An exposed β-strand poses two chemical problems at once. Its backbone needs hydrogen-bond partners in the correct register, while the side chains beside it, some aromatic and some polar, need a matching cover that does not prise the strands apart. Such a site is offered by our target, a retropepsin-like aspartic protease from Caballeronia sordidicola. Every structure and binding outcome here is computed, and none has been checked by experiment.

Target sequence: MPAPIGFLGSNILTRYDVELDFPARTIALYSVSNCVGRFVPWSGQFTAFSADLTRRNRFVLHISANGHPIRAVIDTGAETSIAAKASIAGTGADLTGMDKTVPMYNFGWDGEPIASYRHSVDLEVGAERFPSASIEVGDIVLPDFDMVLGMDYLRGRRVWLSYSTGWVFMQRMDAS

Starting minibinder, 79 residues: MILVEIHKIDDNPEKMRKAFEKLKKKFPNFDIEFRELEKGGSLITVRIEPEELNEVFEFILEIDKEGLLKGASIDIEPL

Folding the sequences together gives this model.
């Protein structure tokens, strides 16, 4: 079954916002050109991010690792979140000896395995605080961002991606 | 009552201060405060009634057209 990617071609996305409700397993497109849909119709606690929208239509959030600003791209195609080793070292983390632990392997774009290791990082994503979060840290090059924020983070949330504004809205659905 | 917290991580508060002044000018009767954080970054808090949220967000999007809130996160919390 072909993916619906052609349905969401990049030249049309500027007229729509996309809601991804992972717990409900739904995707909805909203036209915002002539309605009051510039912000989400959500109630309760939620967070909005003034993200960077890249030329490849990816949203990059400004978050904190170990008290230092880092840039994390939202990637629904990534099963786990992973941070670049150089970026995490730049937050003041002591990564000596990390390569002496049990590795996790991912495949790079050239097909070669890329080792990653779990490391404790204090993450802040909006108002959410994750002290001593165990995240994968790998010797990977991410030229435009420091971290991939994957489905391990996203799957308990609904996410509103506003291609028209560059804003991202998130609401945790498992905290009621 | 809703608490709206606008947070930016970077150490240069000038853009956040500019955003704060625009918010105070637009909503002079709202409870709006600005703080620079000791470990870096800055915070704007706005305390409003739920029916005021849409108007505040519309203005936030308007002032961000010049990038004043680029990289900020905004937490909306019912009190």
């Amino acid at each position: 079954m072909p993916a619906p990617i052609g349905f969401l071609g990049s030249n049309i996305l500027t007229r729509y916002d996309v809601e991804l409700d992972f717990p409900a397993r739904t995707i909805a497109l909203y036209s915002v050109s002539n309605c009051v849909g510039r912000f989400v119709p959500w109630s309760g606690q939620f967070t909005a991010f003034s993200a960077d929208l890249t030329r490849r239509n990816r949203f990059v959030l400004h978050i904190s690792a170990n008290g230092h600003p880092i840039r994390a791209v939202i990637d629904t195609g990534a099963e786990t979140s992973i941070a670049a080793k150089a970026s995490i070292a730049g937050t003041g983390a002591d990564l000596t000896g990390m390569d002496k632990t049990v590795p996790m392997y991912n495949f790079g774009w050239d097909g070669e395995p890329i080792a990653s290791y779990r490391h404790s990082v204090d993450l802040e994503v909006g108002a959410e605080r994750f002290p001593s979060a165990s995240i994968e840290v790998g010797d990977i090059v991410l030229p435009d961002f420091d971290m991939v924020l994957g489905m391990d983070y996203l799957r308990g949330r609904r996410v509103w991606l506003s291609y028209s504004t560059g804003w991202v809205f998130m609401q945790r659905m498992d905290a009621s | 009552m809703i608490l709206v917290e606008i947070h930016k991580i970077d150490d240069n508060p000038e853009k956040m201060r500019k955003a704060f002044e625009k918010l105070k000018k637009k909503f002079p009767n709202f409870d709006i405060e600005f703080r620079e954080l000791e470990k870096g970054g800055s915070l704007i808090t706005v305390r409003i009634e739920p029916e005021e949220l849409n108007e505040v967000f519309e203005f936030i999007l308007e002032i961000d057209k010049e990038g004043l809130l680029k990289g900020a996160s905004i937490d909306i919390e019912p009190l």

Target residues are always labelled as such, and all others belong to the binder. The binder's fourth strand pairs with the backbone of target F46, A48 and S50, while its second helix covers target F39, W167 and F169. This design is our first lead.

## Mutant 1: K70R+I76V

Q: Loop residue K70 hydrogen-bonds to the backbone of target A51, and I76 pairs with and rests against target F46. Does K70R+I76V send predicted binding up, down or nowhere?

A: Up, and both edits carry forward. R70 trades the backbone bond for a salt bridge with target D52. V76 retains its contacts, and F57 now reaches target F46. The charge pair, the smaller strand residue or both may be responsible.

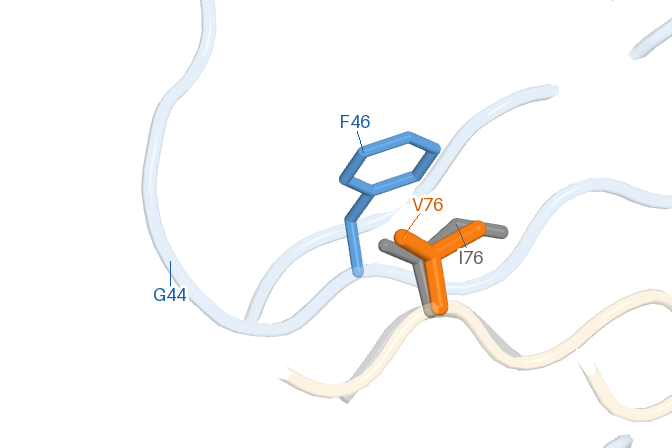
I76V beside target G44 and F46, with the old side chain gray, the new one orange and target residues blue. Dashes in these pictures mark polar contacts in a single prediction; the description keeps to bonds found in a majority of the models.

## Mutant 2: S73I+I74H

Q: In the strand, S73 touches target F49, while I74 pairs with target A48 and leans on target W167. Does S73I+I74H undermine what the current lead does well?

A: Yes, severely, in the prediction. No reliable bound arrangement emerges, so there are no new contacts to read. A polar histidine may suit the space beside the tryptophan poorly, though S73I could share the blame.

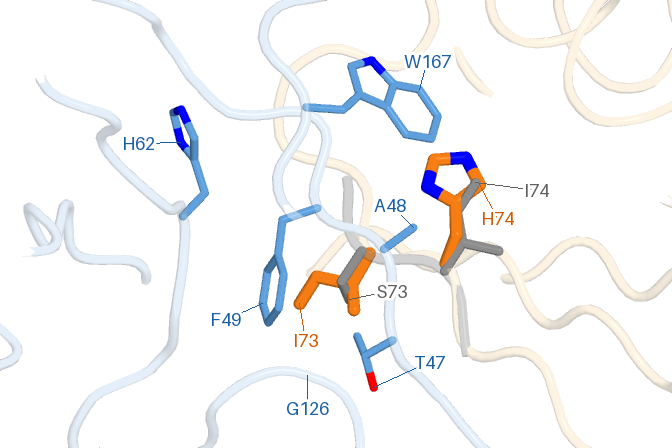
S73I+I74H among target T47, A48, F49, H62 and W167.

## Mutant 3: D10E+D75N

Q: Loop residue D10 has no lasting target contact. Strand residue D75 hydrogen-bonds to target Q45 and T47 and touches target A127. For binding, do we keep or toss D10E+D75N?

A: Keep; predicted binding improves, and this becomes the current lead. E10 still has no steady partner, N75 holds target Q45 and A127 but drops target T47, and F57 leaves target F46. These contacts do not explain the gain.

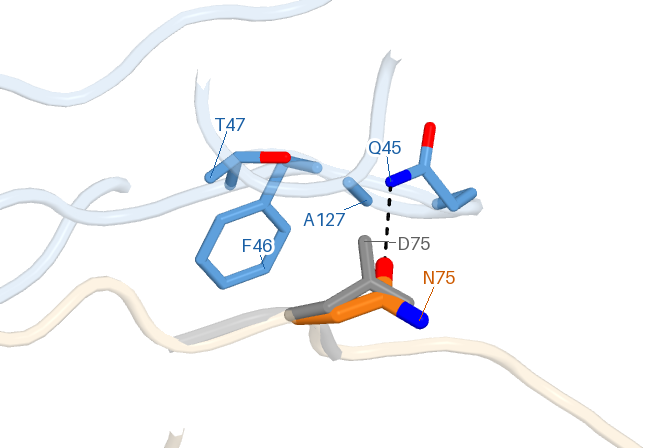
D75N with target Q45, F46, T47 and A127.

## Mutant 4: I60M+A72L

Q: Helix residue I60 lies against target W167, and A72 pairs with the backbone of target S50. How does I60M+A72L alter recognition of the target?

A: Predicted recognition worsens sharply. Both positions keep those contacts and F57 gains target W167, but packing is lost between N54 and target F39, F57 and target A48, and D64 and target W167. The longer side chains may displace the helix.

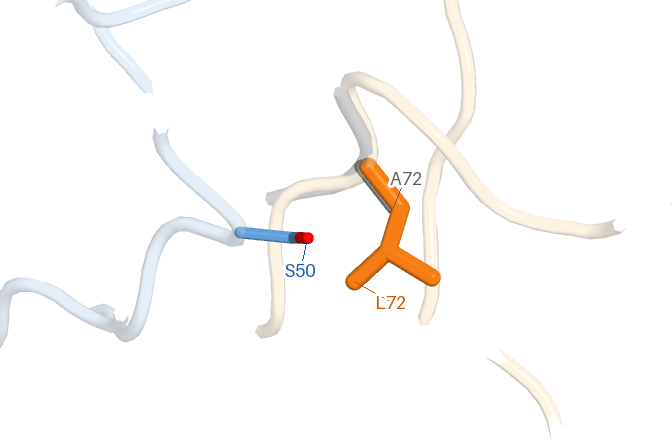
A72L next to target S50.

## Mutant 5: N54D+G71D

Q: On the helix, N54 touches target F39, while G71 opens the strand by pairing with target S50. Is N54D+G71D an improvement or a regression in binding?

A: A large predicted regression, with no trustworthy placement on the target. Glycine tolerates tight spaces and unusual backbone angles that aspartate may not, and a charge beside target F39 could also be costly.

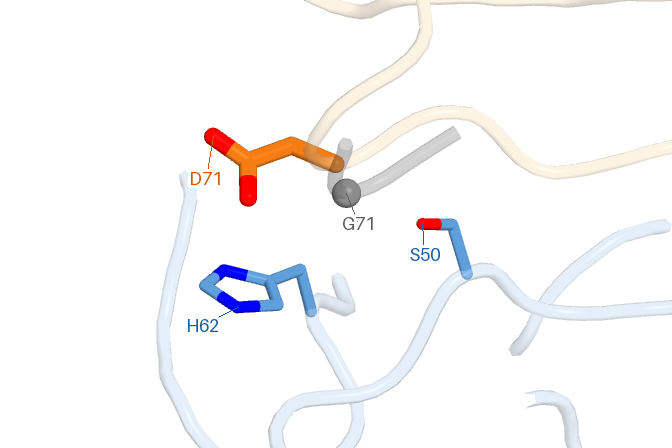
G71D near target S50 and H62.

## Mutant 6: F57L+V76I

Q: F57 reaches from the helix to target A48, and V76 pairs with and touches target F46. With F57L+V76I, is modelled binding up, down or flat?

A: Down. I76 makes the same contacts as valine, but L57 meets target F39 instead of target A48. L61 also gains target F39, while N54 loses it. Leucine may lack the ring's reach, although undoing I76V may matter too.

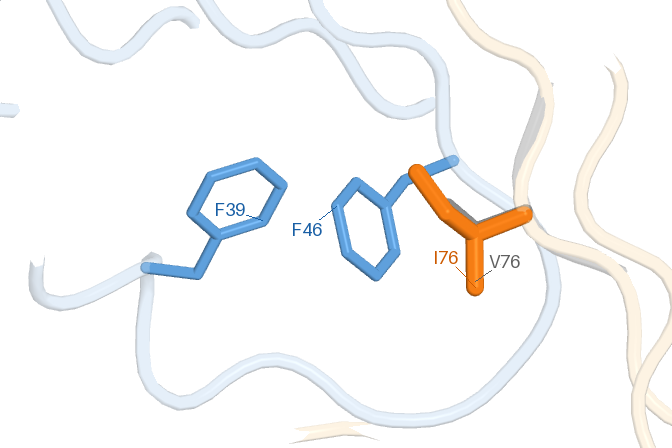
V76I beside target F39 and F46.

## Mutant 7: F57Y+D64R

Q: F57 contacts target A48. Further along the helix, D64 hydrogen-bonds to target S50 and W167 and nestles against that tryptophan. Does F57Y+D64R undermine the current lead?

A: Yes, predicted binding falls steeply, and the binder finds no convincing position. Aspartate can accept hydrogen bonds from a hydroxyl and an indole, a job that the long, positive arginine probably cannot take over. The tyrosine's share is unknown.

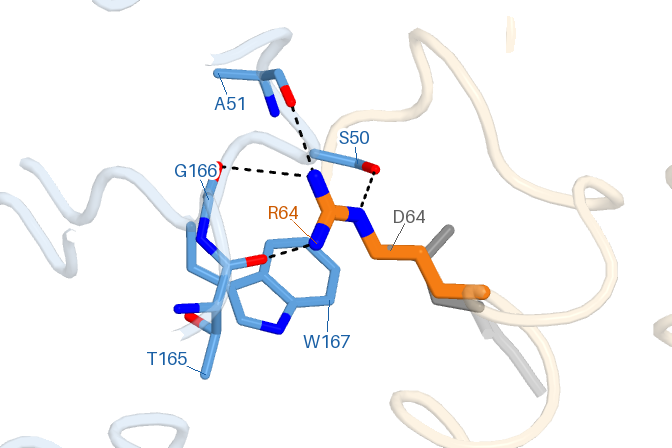
D64R with target S50, A51, T165 and W167.

## Mutant 8: I60W+L61I

Q: Helix neighbours I60 and L61 both cover target W167, and L61 also meets target R38. Keep or toss I60W+L61I?

A: Toss; computed binding is much worse, and the complex is too uncertain to inspect. A bulky indole next to a newly β-branched residue may keep the helix from settling over target W167.

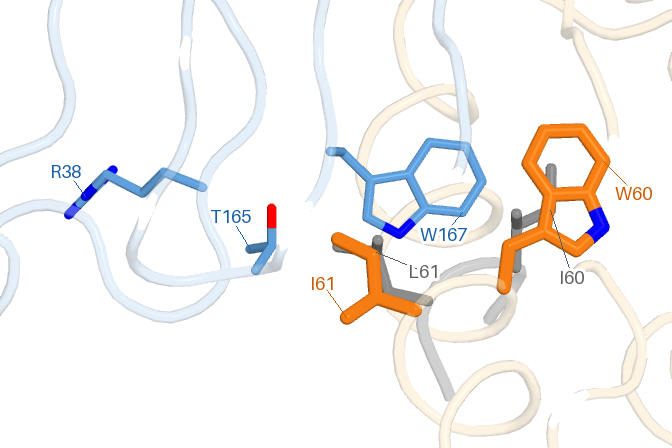
I60W+L61I near target R38, T165 and W167.

## Mutant 9: F57V+P78K

Q: F57 rests on target A48, and P78 closes the strand against target G44 and Q45. What does F57V+P78K do to recognition?

A: It is predicted to become far poorer. V57 touches target R38 instead, and K78 has no stable partner. Losing both the ring's reach and the proline's compact fit probably loosens two separate parts of the interface.

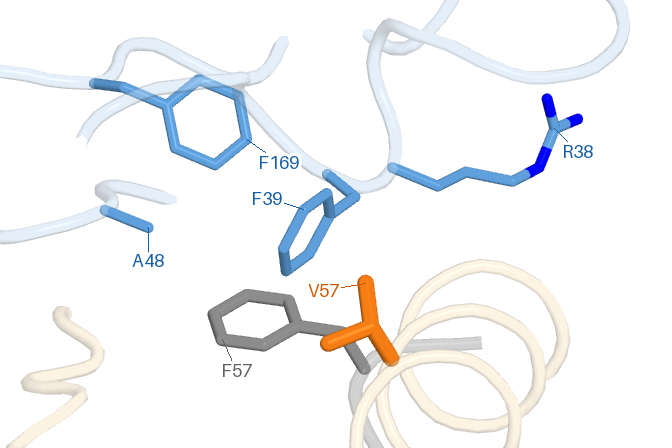
F57V among target R38, F39, A48 and F169.

## Mutant 10: A72D+N75L

Q: A72 pairs with target S50, while N75 hydrogen-bonds to target Q45 and touches target A127. Does A72D+N75L improve on the current lead or regress from it?

A: It regresses greatly in predicted binding. D72 keeps the backbone pairing. L75 touches both former partners without the hydrogen bond, and E77 leaves target Q45. That lost bond, or the cost of stripping water from D72, could account for the decline.

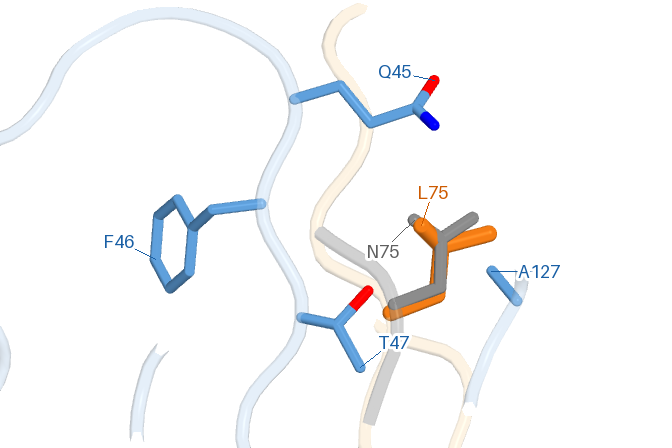
N75L with target Q45, F46, T47 and A127.

## Mutant 11: N54R+L69Y

Q: N54 sits against target F39, and loop residue L69 only grazes target S50 in the current lead. Up, down or flat: where does N54R+L69Y take predicted binding?

A: Far down. Y69 makes a backbone hydrogen bond to target S50, but D64 loses its own bond to that serine, and R54 hardly reaches target F39. The new bond seems a poor exchange for the helix's contacts.

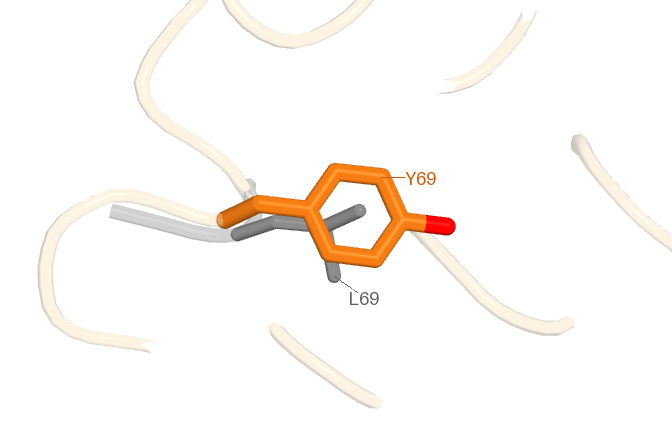
L69Y, with no target residue near enough to draw.

## Mutant 12: R70Y+P78E

Q: R70 forms the salt bridge with target D52, and P78 lies against target G44 and Q45. Does R70Y+P78E undermine the current lead's hold?

A: Yes, by a wide predicted margin. Y70 touches and hydrogen-bonds to target D52 and H62, and E58 gains target G37. However, the salt bridge is gone, E78 finds no regular partner, and G71 unpairs from target S50. The new contacts apparently cannot make up for a strand loosened at both ends.

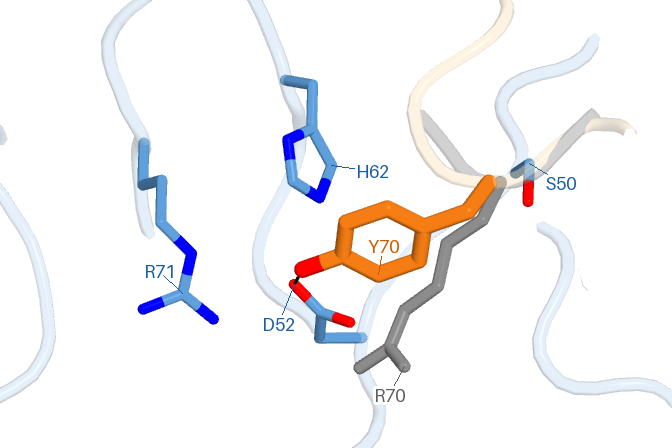
R70Y among target S50, D52, H62 and R71.

## Mutant 13: V76L+E77P

Q: V76 pairs with and leans on target F46, and E77 touches target Q45. Is V76L+E77P one to keep or to toss?

A: Toss; expected binding drops heavily. The backbone bond to target F46 disappears, and both new residues merely brush the target. Proline tends to distort a β-strand and leucine favors strands less than valine does, so either could spoil the pairing.

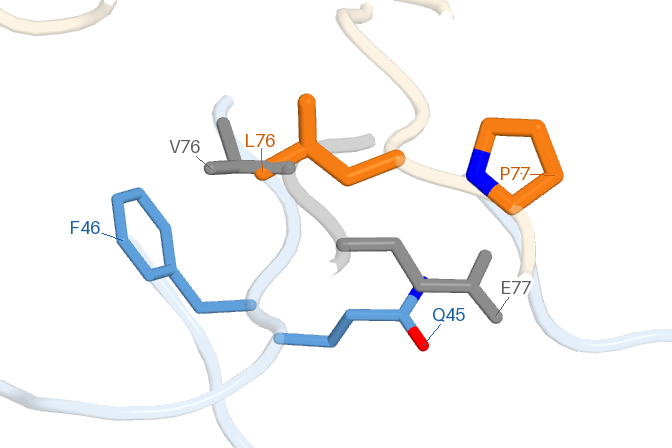
V76L+E77P beside target Q45 and F46.

## Mutant 14: F57H+L61F

Q: F57 meets target A48, while L61 spans target R38 and W167. How does F57H+L61F change the way the binder recognises the target?

A: Modelled recognition worsens. H57 turns to target F39, F61 spreads over target V36, G37, T165 and W167, and E58 gains packing and a backbone bond with target G37. Meanwhile N54 leaves target F39 and I60 leaves target W167. The helix appears to shift into a less favorable seat despite its new partners.

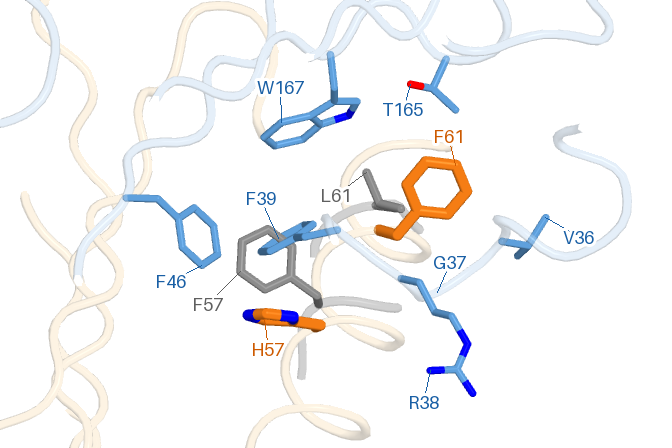
F57H+L61F with target V36, G37, R38, F39, T165 and W167.

## Mutant 15: V76L+P78N

Q: V76 holds target F46 through pairing and packing, and P78 covers target G44 and Q45. For binding, is V76L+P78N a step forward or back?

A: A long step back in the prediction, with no dependable binding geometry. All three replacements of P78 so far, and both uses of L76, accompany large losses. This end of the strand seems to prefer compact, conformationally restricted residues, though neither edit is tested alone.

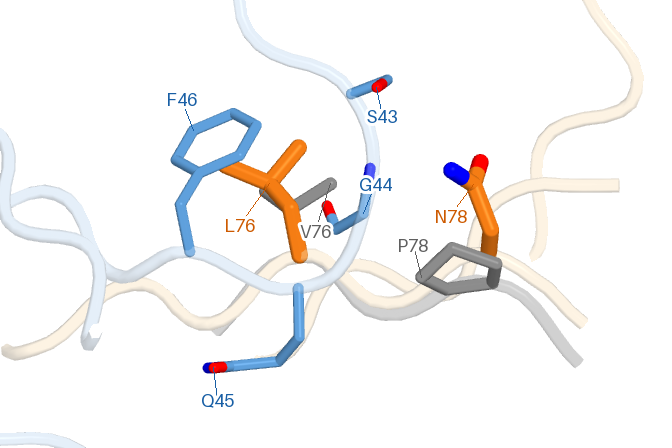
V76L+P78N laid onto the current lead's pose, beside target S43, G44, Q45 and F46.

## Mutant 16: N12D+I74V

Q: Loop residue N12 makes no persistent target contact, while I74 pairs with target A48 and touches target W167. Is computed binding up, down or flat with N12D+I74V?

A: Up, and both edits join the current lead. V74 preserves both contacts, and D12 remains without a steady partner. Elsewhere, E10 now hydrogen-bonds to target H62 and touches target P69, and F57 reaches target W167. Valine may leave room for that ring, or D12 may reposition its loop.

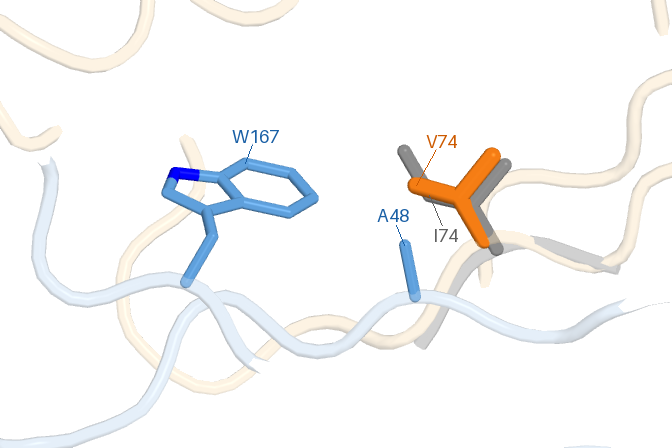
I74V next to target A48 and W167.

## Mutant 17: E10V+N75V

Q: E10 hydrogen-bonds to target H62 and touches target P69, and N75 does likewise with target Q45 and A127. Does E10V+N75V undermine this arrangement?

A: Yes, and predicted binding suffers badly. V10 still touches target P69, and V75 touches target Q45 and A127, but neither side chain can hydrogen-bond. Nonpolar contact is probably an inadequate substitute at one or both sites.

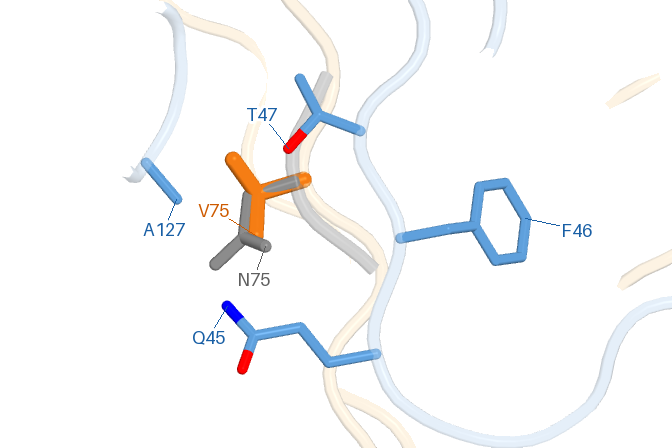
N75V with target Q45, F46, T47 and A127.

## Mutant 18: L61R+V74I

Q: L61 lies across target R38 and W167, and V74 pairs with target A48 while touching that same tryptophan. Should we keep or toss L61R+V74I?

A: Toss; predicted binding weakens. I74 keeps valine's contacts, but R61 gives up target W167 and sets its positive charge against target R38. Repulsion and lost nonpolar cover are likely causes, although reversing I74V may contribute.

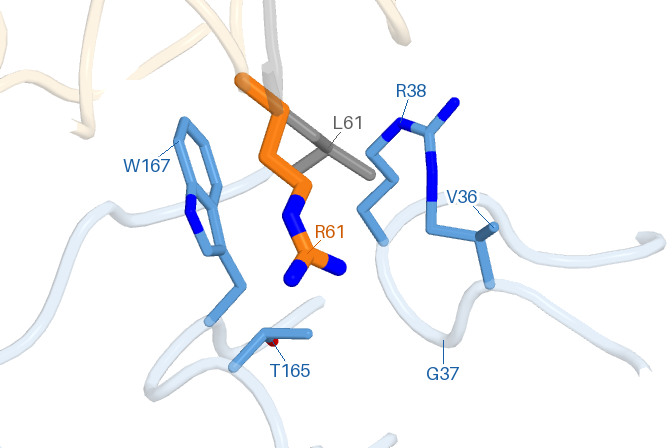
L61R among target V36, G37, R38, T165 and W167.

## What this target wants

The best design overall is mutant 16, which differs from the start by D10E+N12D+K70R+I74V+D75N+I76V. It is predicted to bind far better than the starting design, through a confidently modelled interface.

Its sequence: MILVEIHKIEDDPEKMRKAFEKLKKKFPNFDIEFRELEKGGSLITVRIEPEELNEVFEFILEIDKEGLLRGASVNVEPL

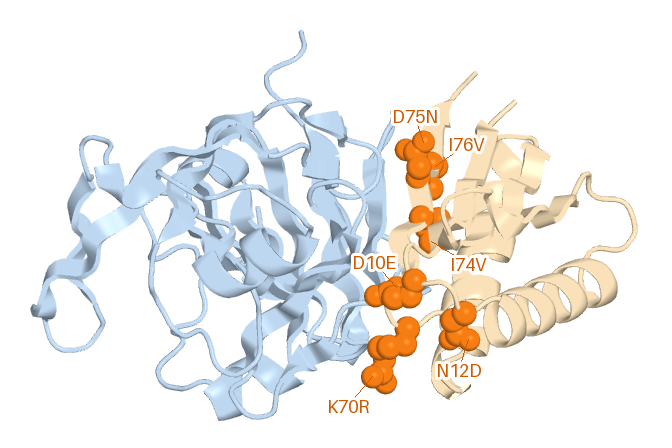
The whole final complex, with the target pale blue, the binder pale orange and side chains that differ from the start as orange spheres.

The predictions favor an undistorted strand in which G71 and A72 pair with target S50, V74 with target A48, and V76 with target F46. That means small residues at 71 and 72, valines at 74 and 76, and a closing P78 against target G44 and Q45. On the helix, they favor phenylalanine at 57 among target F39, A48, W167 and F169, aliphatic I60 and L61 over target W167, and neutral N54 beside target F39.

Around this core, the preferred partners are polar: D64 for target S50 and W167, R70 for target D52, N75 for target Q45, and E10 for target H62. The predictions disfavor bulk or charge at the start of the strand, proline at 77, nonpolar replacements for hydrogen-bonding side chains, and positive charge at 61 beside target R38. Because the edits come in pairs, each single-position preference is an inference, but every predicted gain here comes from conservative substitutions that preserve the strand pairing.